Biochemist: The target is a DUF1425 domain-containing protein from Chromobacteriaceae.

Target sequence: MNMRHIRRCLLLAALAAAPLCHADGLESKLEMLGKMDNIKVESARVVKRNDFLNVQAELSNSATKQQMLFYRFKWLDGSGMQTGAEETWKQLQLQGLERKSIQTVAPTPQAADFRLELQSPDNSVNLFR

Starting minibinder: MSEEELREFRRRLRERAARLERRYDVKLEAYMNVLPDGTIYNVYIYIYQGGRERKIALQFPSTEPAREIERRIIEEAERGIRAGQ

The predicted pose of the binder on its target:
Amino acid sequence: MNMRHIRRCLLLAALAAAPLCHADGLESKLEMLGKMDNIKVESARVVKRNDFLNVQAELSNSATKQQMLFYRFKWLDGSGMQTGAEETWKQLQLQGLERKSIQTVAPTPQAADFRLELQSPDNSVNLFR
Amino acid sequence: MSEEELREFRRRLRERAARLERRYDVKLEAYMNVLPDGTIYNVYIYIYQGGRERKIALQFPSTEPAREIERRIIEEAERGIRAGQ
């Protein structure tokens, strides 16, 4: 009786320990363009649904002031070659000390990997201010 | 683009954006982003029609002539506005 409950808990714990993309695998997928002081990509979860990669990444701002950054995904096929059209840069505002998730779906089923490109807010000039 | 050309580009773009924003329920944002492999302009056009928000994102290399960039921004904004009418 008790051993069966322990085994089920262990099985649930083993299933709950499904692989996440941690810092060592994640860092190879990041390209930081310019200084990224106080901005960090904490994690990324990657799953394939209906033949398309789905990526959810968590970003954090460790500064107390809000920051705006720019990001885009570059999708790679099984050969490591870019697949799909080049994405435009999306903007993301992070409040002071905020953690925020971004989520995207690959544009083609041939996408087998990705790179997350990040552009520093210090590298941008608002043309209307 | 020289400092003088950039200053004039910013002035003209602000003027044209302001005219569109007065006439339509739209907002334009534009950024010059300096990257290791070149400078780009990121432009975002937000169009509000029928209780919906539509977003247009444009990106131009800084090597493209400033007048052409300006023209294309306005054309894409007007096209987006017409598409929702």

Structural biologist: Every structure and binding outcome here is a computed prediction, not a measurement.

Biochemist: Is complex formation favoured or disfavoured by R10→F in the binder's first helix?

Structural biologist: Strongly disfavoured, the prediction says. R10 lies against target L127 and hydrogen-bonds to the backbone of N126, L127 and R129. The candidate has no reliable pose, probably because phenylalanine cannot supply those bonds.

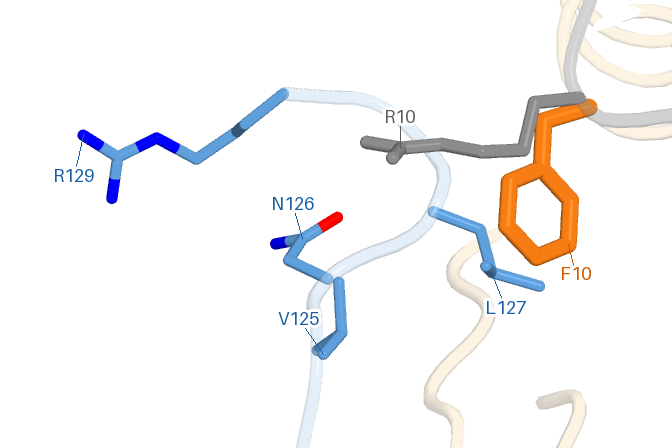
R10→F overlaid on the earlier pose near target N126, L127 and R129, with the old side chain gray, the new orange and target residues blue. Dashes in these pictures mark polar contacts in a single prediction; only those that persist from model to model count as bonds in the text.

Biochemist: Does its neighbour's change, F9→L, enhance binding?

Structural biologist: No, predicted binding falls sharply, and the pose becomes uncertain. F9 only grazes target L127, so its contacts don't explain this.

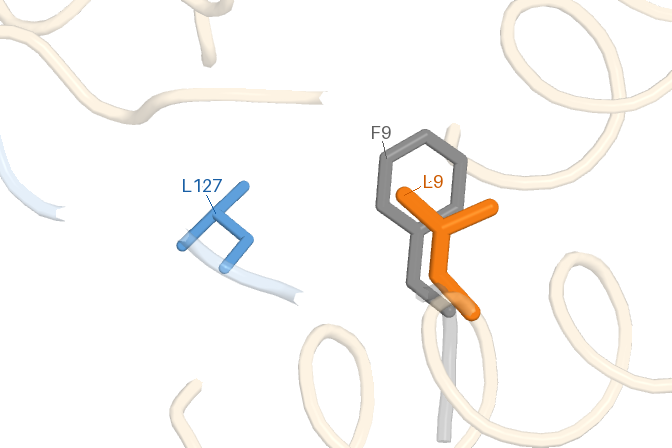
F9→L beside target L127.

Biochemist: Does Y41→K, in the binder's second strand, help or hurt?

Structural biologist: It hurts predicted binding, leaving no dependable pose. Y41 rests on target L127, and a flexible, charged lysine is presumably poorer cover for leucine than an aromatic ring.

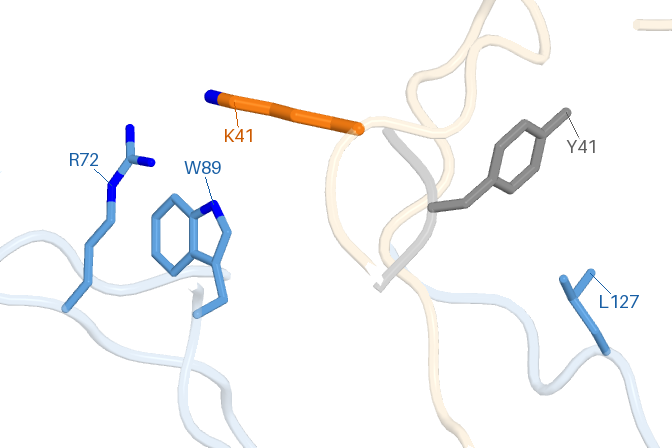
Y41→K overlaid on the earlier pose, with target R72, W89 and L127.

Biochemist: Is the complex favoured by L28→I in the first strand?

Structural biologist: It is predicted to be disfavoured. L28 touches target F128. Isoleucine is just as hydrophobic but branches nearer the backbone, so shape may matter, though the candidate's placement is too uncertain to tell.

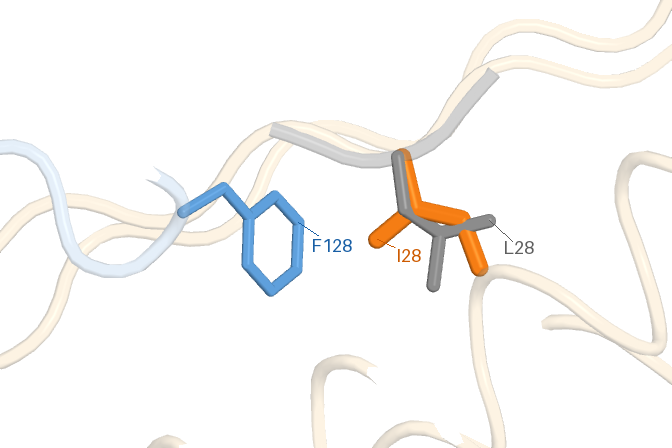
L28→I overlaid on the earlier pose, beside target F128.

Biochemist: Do L35→D and I40→H together enhance binding?

Structural biologist: No, they reduce modelled binding and leave the pose unresolved. Binder L35 contacts target L33, W89 and Q119, while I40 also leans on W89. Polar replacements probably suit this largely hydrophobic patch poorly, but neither can be blamed individually.

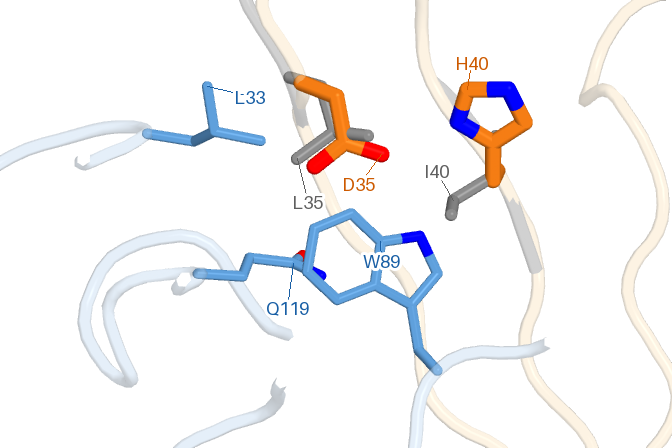
L35→D and I40→H overlaid on the earlier pose, with target L33, W89 and Q119.

Biochemist: Does M32→F help or hurt?

Structural biologist: It hurts, by prediction, and no trustworthy pose emerges. Binder M32 pairs backbone to backbone with target V125, and its side chain meets V125 and L127. A rigid ring may not fit where methionine can bend.

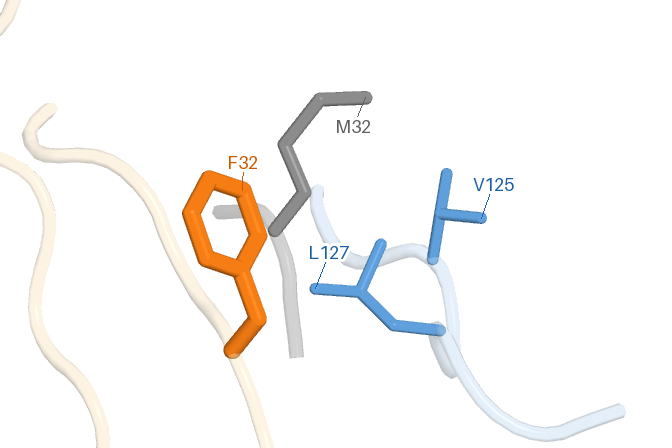
M32→F overlaid on the earlier pose, with target V125 and L127.

Biochemist: Is the complex favoured by I40→P alone?

Structural biologist: Disfavoured in the calculation, with the binder's position in doubt. Proline offers less side chain for target W89 to rest against and lacks a backbone NH, which could disturb the binder's second strand.

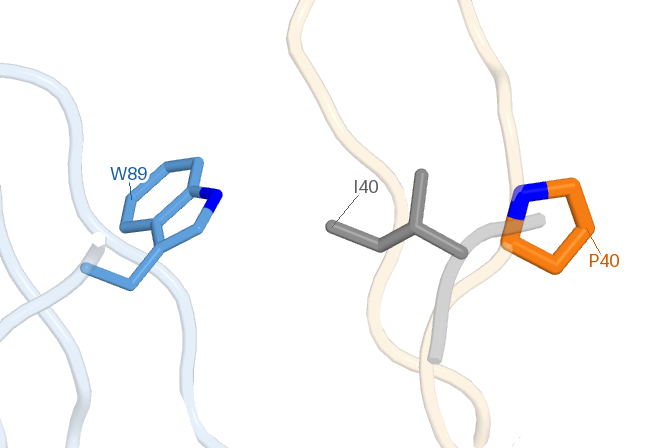
I40→P beside target W89.

Biochemist: Does combining F9→Y with L28→H enhance binding?

Structural biologist: No, expected binding drops steeply, with no credible pose. Both changes add polarity, where the binder brushes target L127 and where it meets F128. That may be unwelcome, but their effects can't be separated.

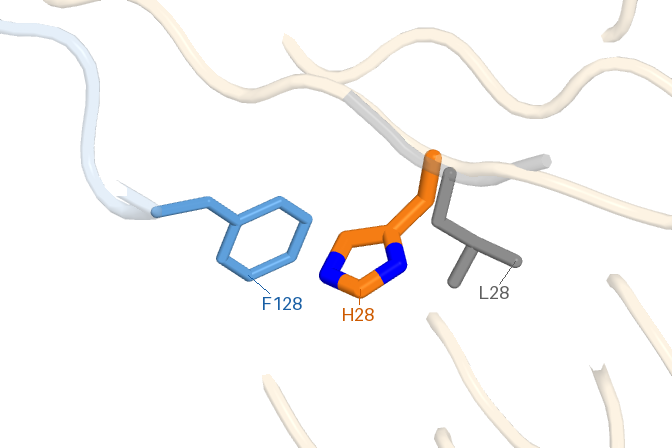
L28→H overlaid on the earlier pose, beside target F128.

Biochemist: Does N42→Q, in the second strand, help or hurt?

Structural biologist: It helps predicted binding. Glutamine keeps asparagine's contact with target W89 and adds a hydrogen bond to Q119, plausibly because the extra methylene extends the amide's reach. This becomes the best design so far, and later changes build on it.

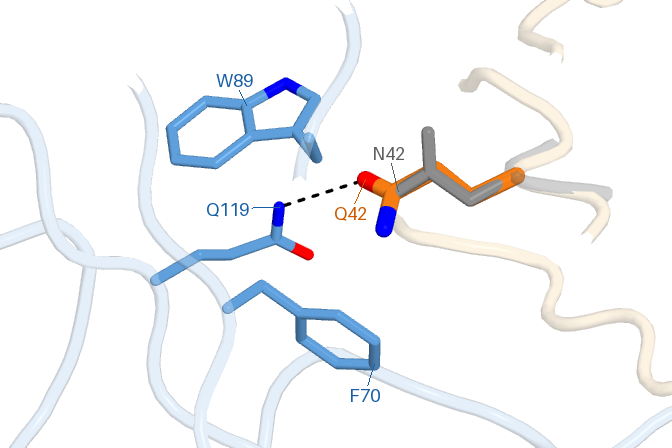
N42→Q with target F70, W89 and Q119.

Biochemist: Is the complex favoured by Q59→I in the third strand?

Structural biologist: Heavily disfavoured in the model, which finds no convincing pose. In the best design so far, Q59 touches target T88 and hydrogen-bonds to the W89 backbone. Isoleucine's side chain cannot make that bond, a likely reason.

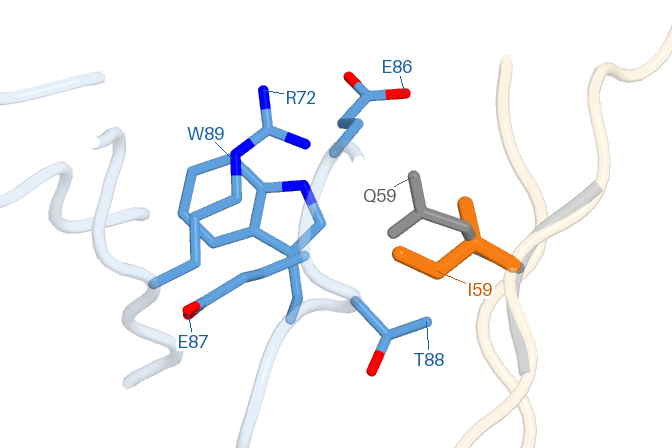
Q59→I overlaid on the earlier pose, with target R72, T88 and W89.

Biochemist: Does Y31→M, in the first strand, enhance binding?

Structural biologist: Yes, it enhances predicted binding and is carried forward. Y31 contacts target M68, F70, S124 and N126 and hydrogen-bonds to Q91. Methionine gives up M68, F70 and Q91, but lies along S124, V125 and N126. Perhaps a slimmer side chain lets the paired strands settle together better.

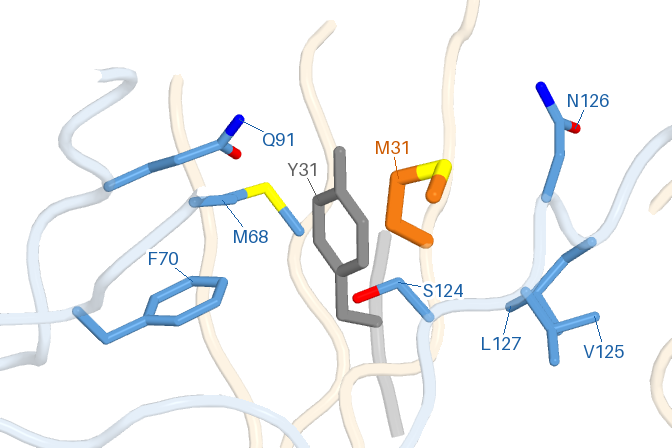
Y31→M with target M68, F70, Q91 and S124 through N126.

Biochemist: Does E29→I help or hurt?

Structural biologist: It hurts modelled binding badly, and the pose is unreliable. Binder E29 bonds to target Q91 in the starting design, but in the best design so far it merely skims F128. The contacts leave this loss unexplained.

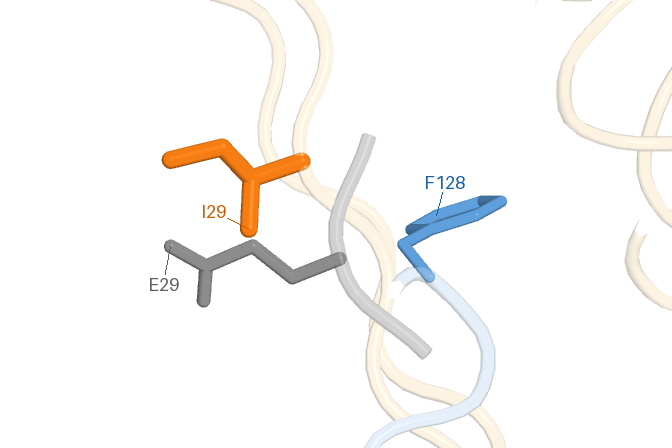
E29→I overlaid on the earlier pose, beside target F128.

Biochemist: Is the complex favoured by L35→F?

Structural biologist: It is predicted to be strongly disfavoured. Binder L35 now nestles among target F70, W89, Q119 and P121. Phenylalanine gains S120 but loses W89. Binder P36 also loses its contact with Q119, and D37 its backbone hydrogen bond there, suggesting that the larger ring displaces the adjoining loop.

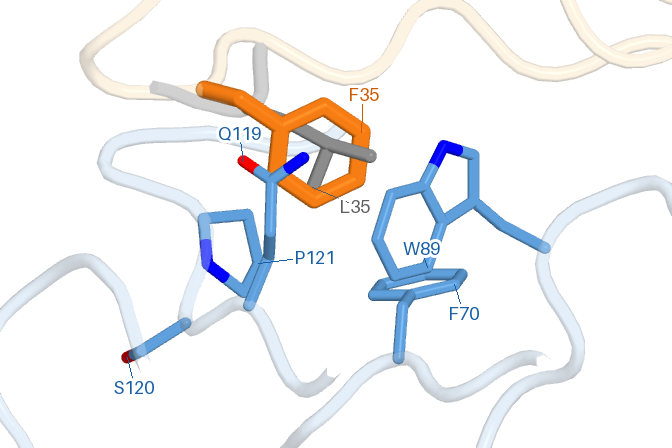
L35→F with target F70, W89, Q119, S120 and P121.

Biochemist: Does A30→N enhance binding?

Structural biologist: No, computed binding is much weaker, with no settled pose. Binder A30 pairs with the backbone of target L127 and tucks against L127 and F128. Asparagine is probably too large and polar for that spot.

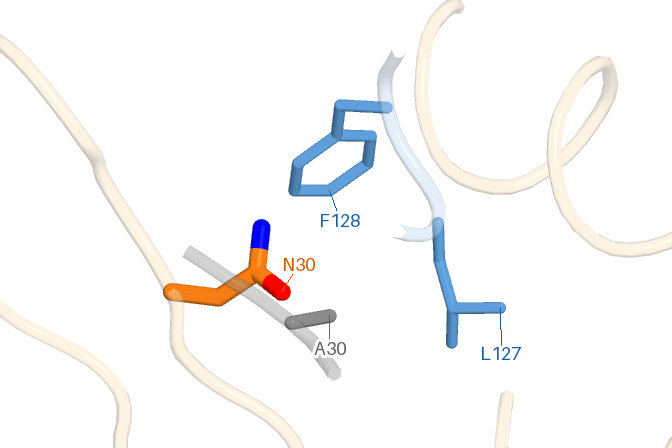
A30→N overlaid on the earlier pose, with target L127 and F128.

Biochemist: Do L28→F and V34→L together help or hurt?

Structural biologist: They hurt greatly in the prediction, and the docking is uncertain. Binder L28 meets target F128, while V34 touches N123 and forms backbone hydrogen bonds with D122 and N123. Either larger side chain might upset the strand pairing.

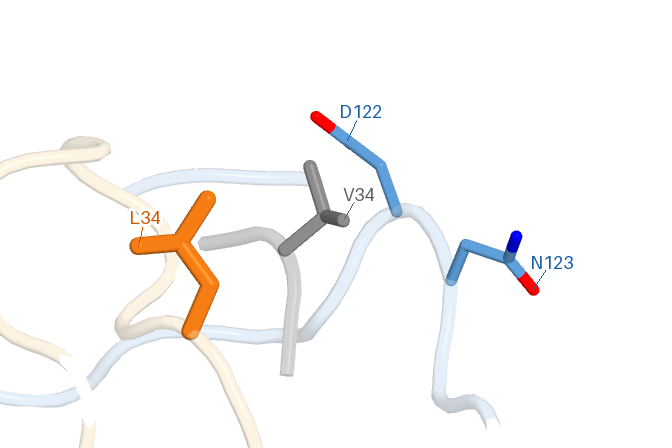
V34→L overlaid on the earlier pose, with target D122 and N123.

Biochemist: Is the complex favoured by L13→K in the first helix?

Structural biologist: Strongly disfavoured, as modelled, with no firm placement. Binder L13 presses against target F128, so lysine would probably bring a charge into a hydrophobic contact.

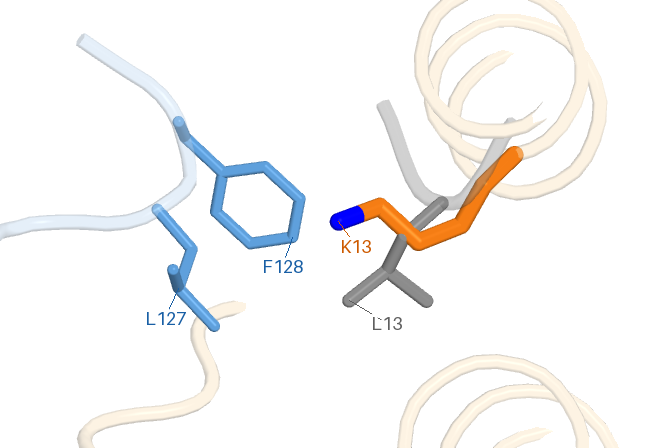
L13→K overlaid on the earlier pose, with target L127 and F128.

Biochemist: Do N33→H and Q59→S together enhance binding?

Structural biologist: Yes, predicted binding improves, and both are kept. Binder H33 retains asparagine's contact with target F70 and hydrogen bond to S124, and its ring also reaches M68. S59 gives up packing against T88 and W89 but preserves the bond to the W89 backbone. Binder L28 also loses touch with F128. Neither change can be credited alone.

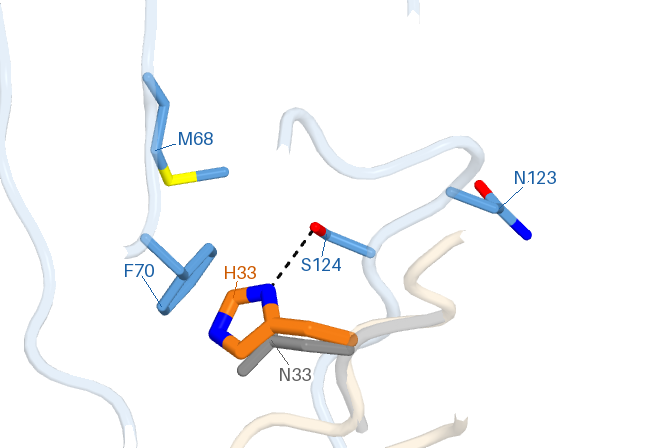
N33→H with target M68, F70, N123 and S124.

Biochemist: Which design is best overall?

Structural biologist: That last candidate, carrying Y31→M, N33→H, N42→Q and Q59→S. Its predicted binding is far better than the starting design's, and its interface is modelled with confidence.

Final sequence: MSEEELREFRRRLRERAARLERRYDVKLEAMMHVLPDGTIYQVYIYIYQGGRERKIALSFPSTEPAREIERRIIEEAERGIRAGQ

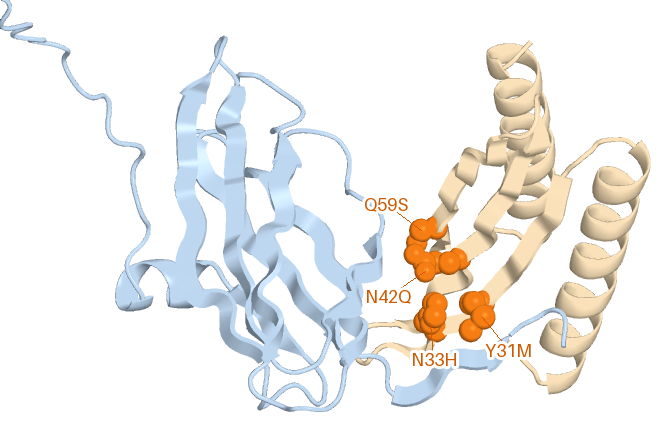
The final complex, with the target pale blue, the binder pale orange and side chains that differ from the start as orange spheres.

Biochemist: What does this target want from a binder?

Structural biologist: The predictions favour a strand that pairs with the target's D122 to L127 stretch through the backbones of binder A30, M32 and V34. It seems to need a small side chain at 30 and flexible methionines at 31 and 32. Target L127 and F128 prefer hydrophobic cover, from binder L13, A17, A30, M32 and Y41, while R10 hydrogen-bonds to the nearby target backbone.

Around target F70 and W89, the models favour aliphatic side chains at binder 35 and 40. Glutamine suits 42, although in the final design it rests on F70 without its earlier bond to Q119. Binder H33 bridges target M68, F70 and S124, Y44 bonds to Q91, and position 59 appears to need a polar group for the W89 backbone.

The predictions argue against charges in the hydrophobic contacts, phenylalanine at binder 32 or 35, proline at 40, and removing the hydrogen-bonding groups at 10 or 59. They also favour keeping binder F9, L28 and E29, since even residues with little direct contact can be costly to replace.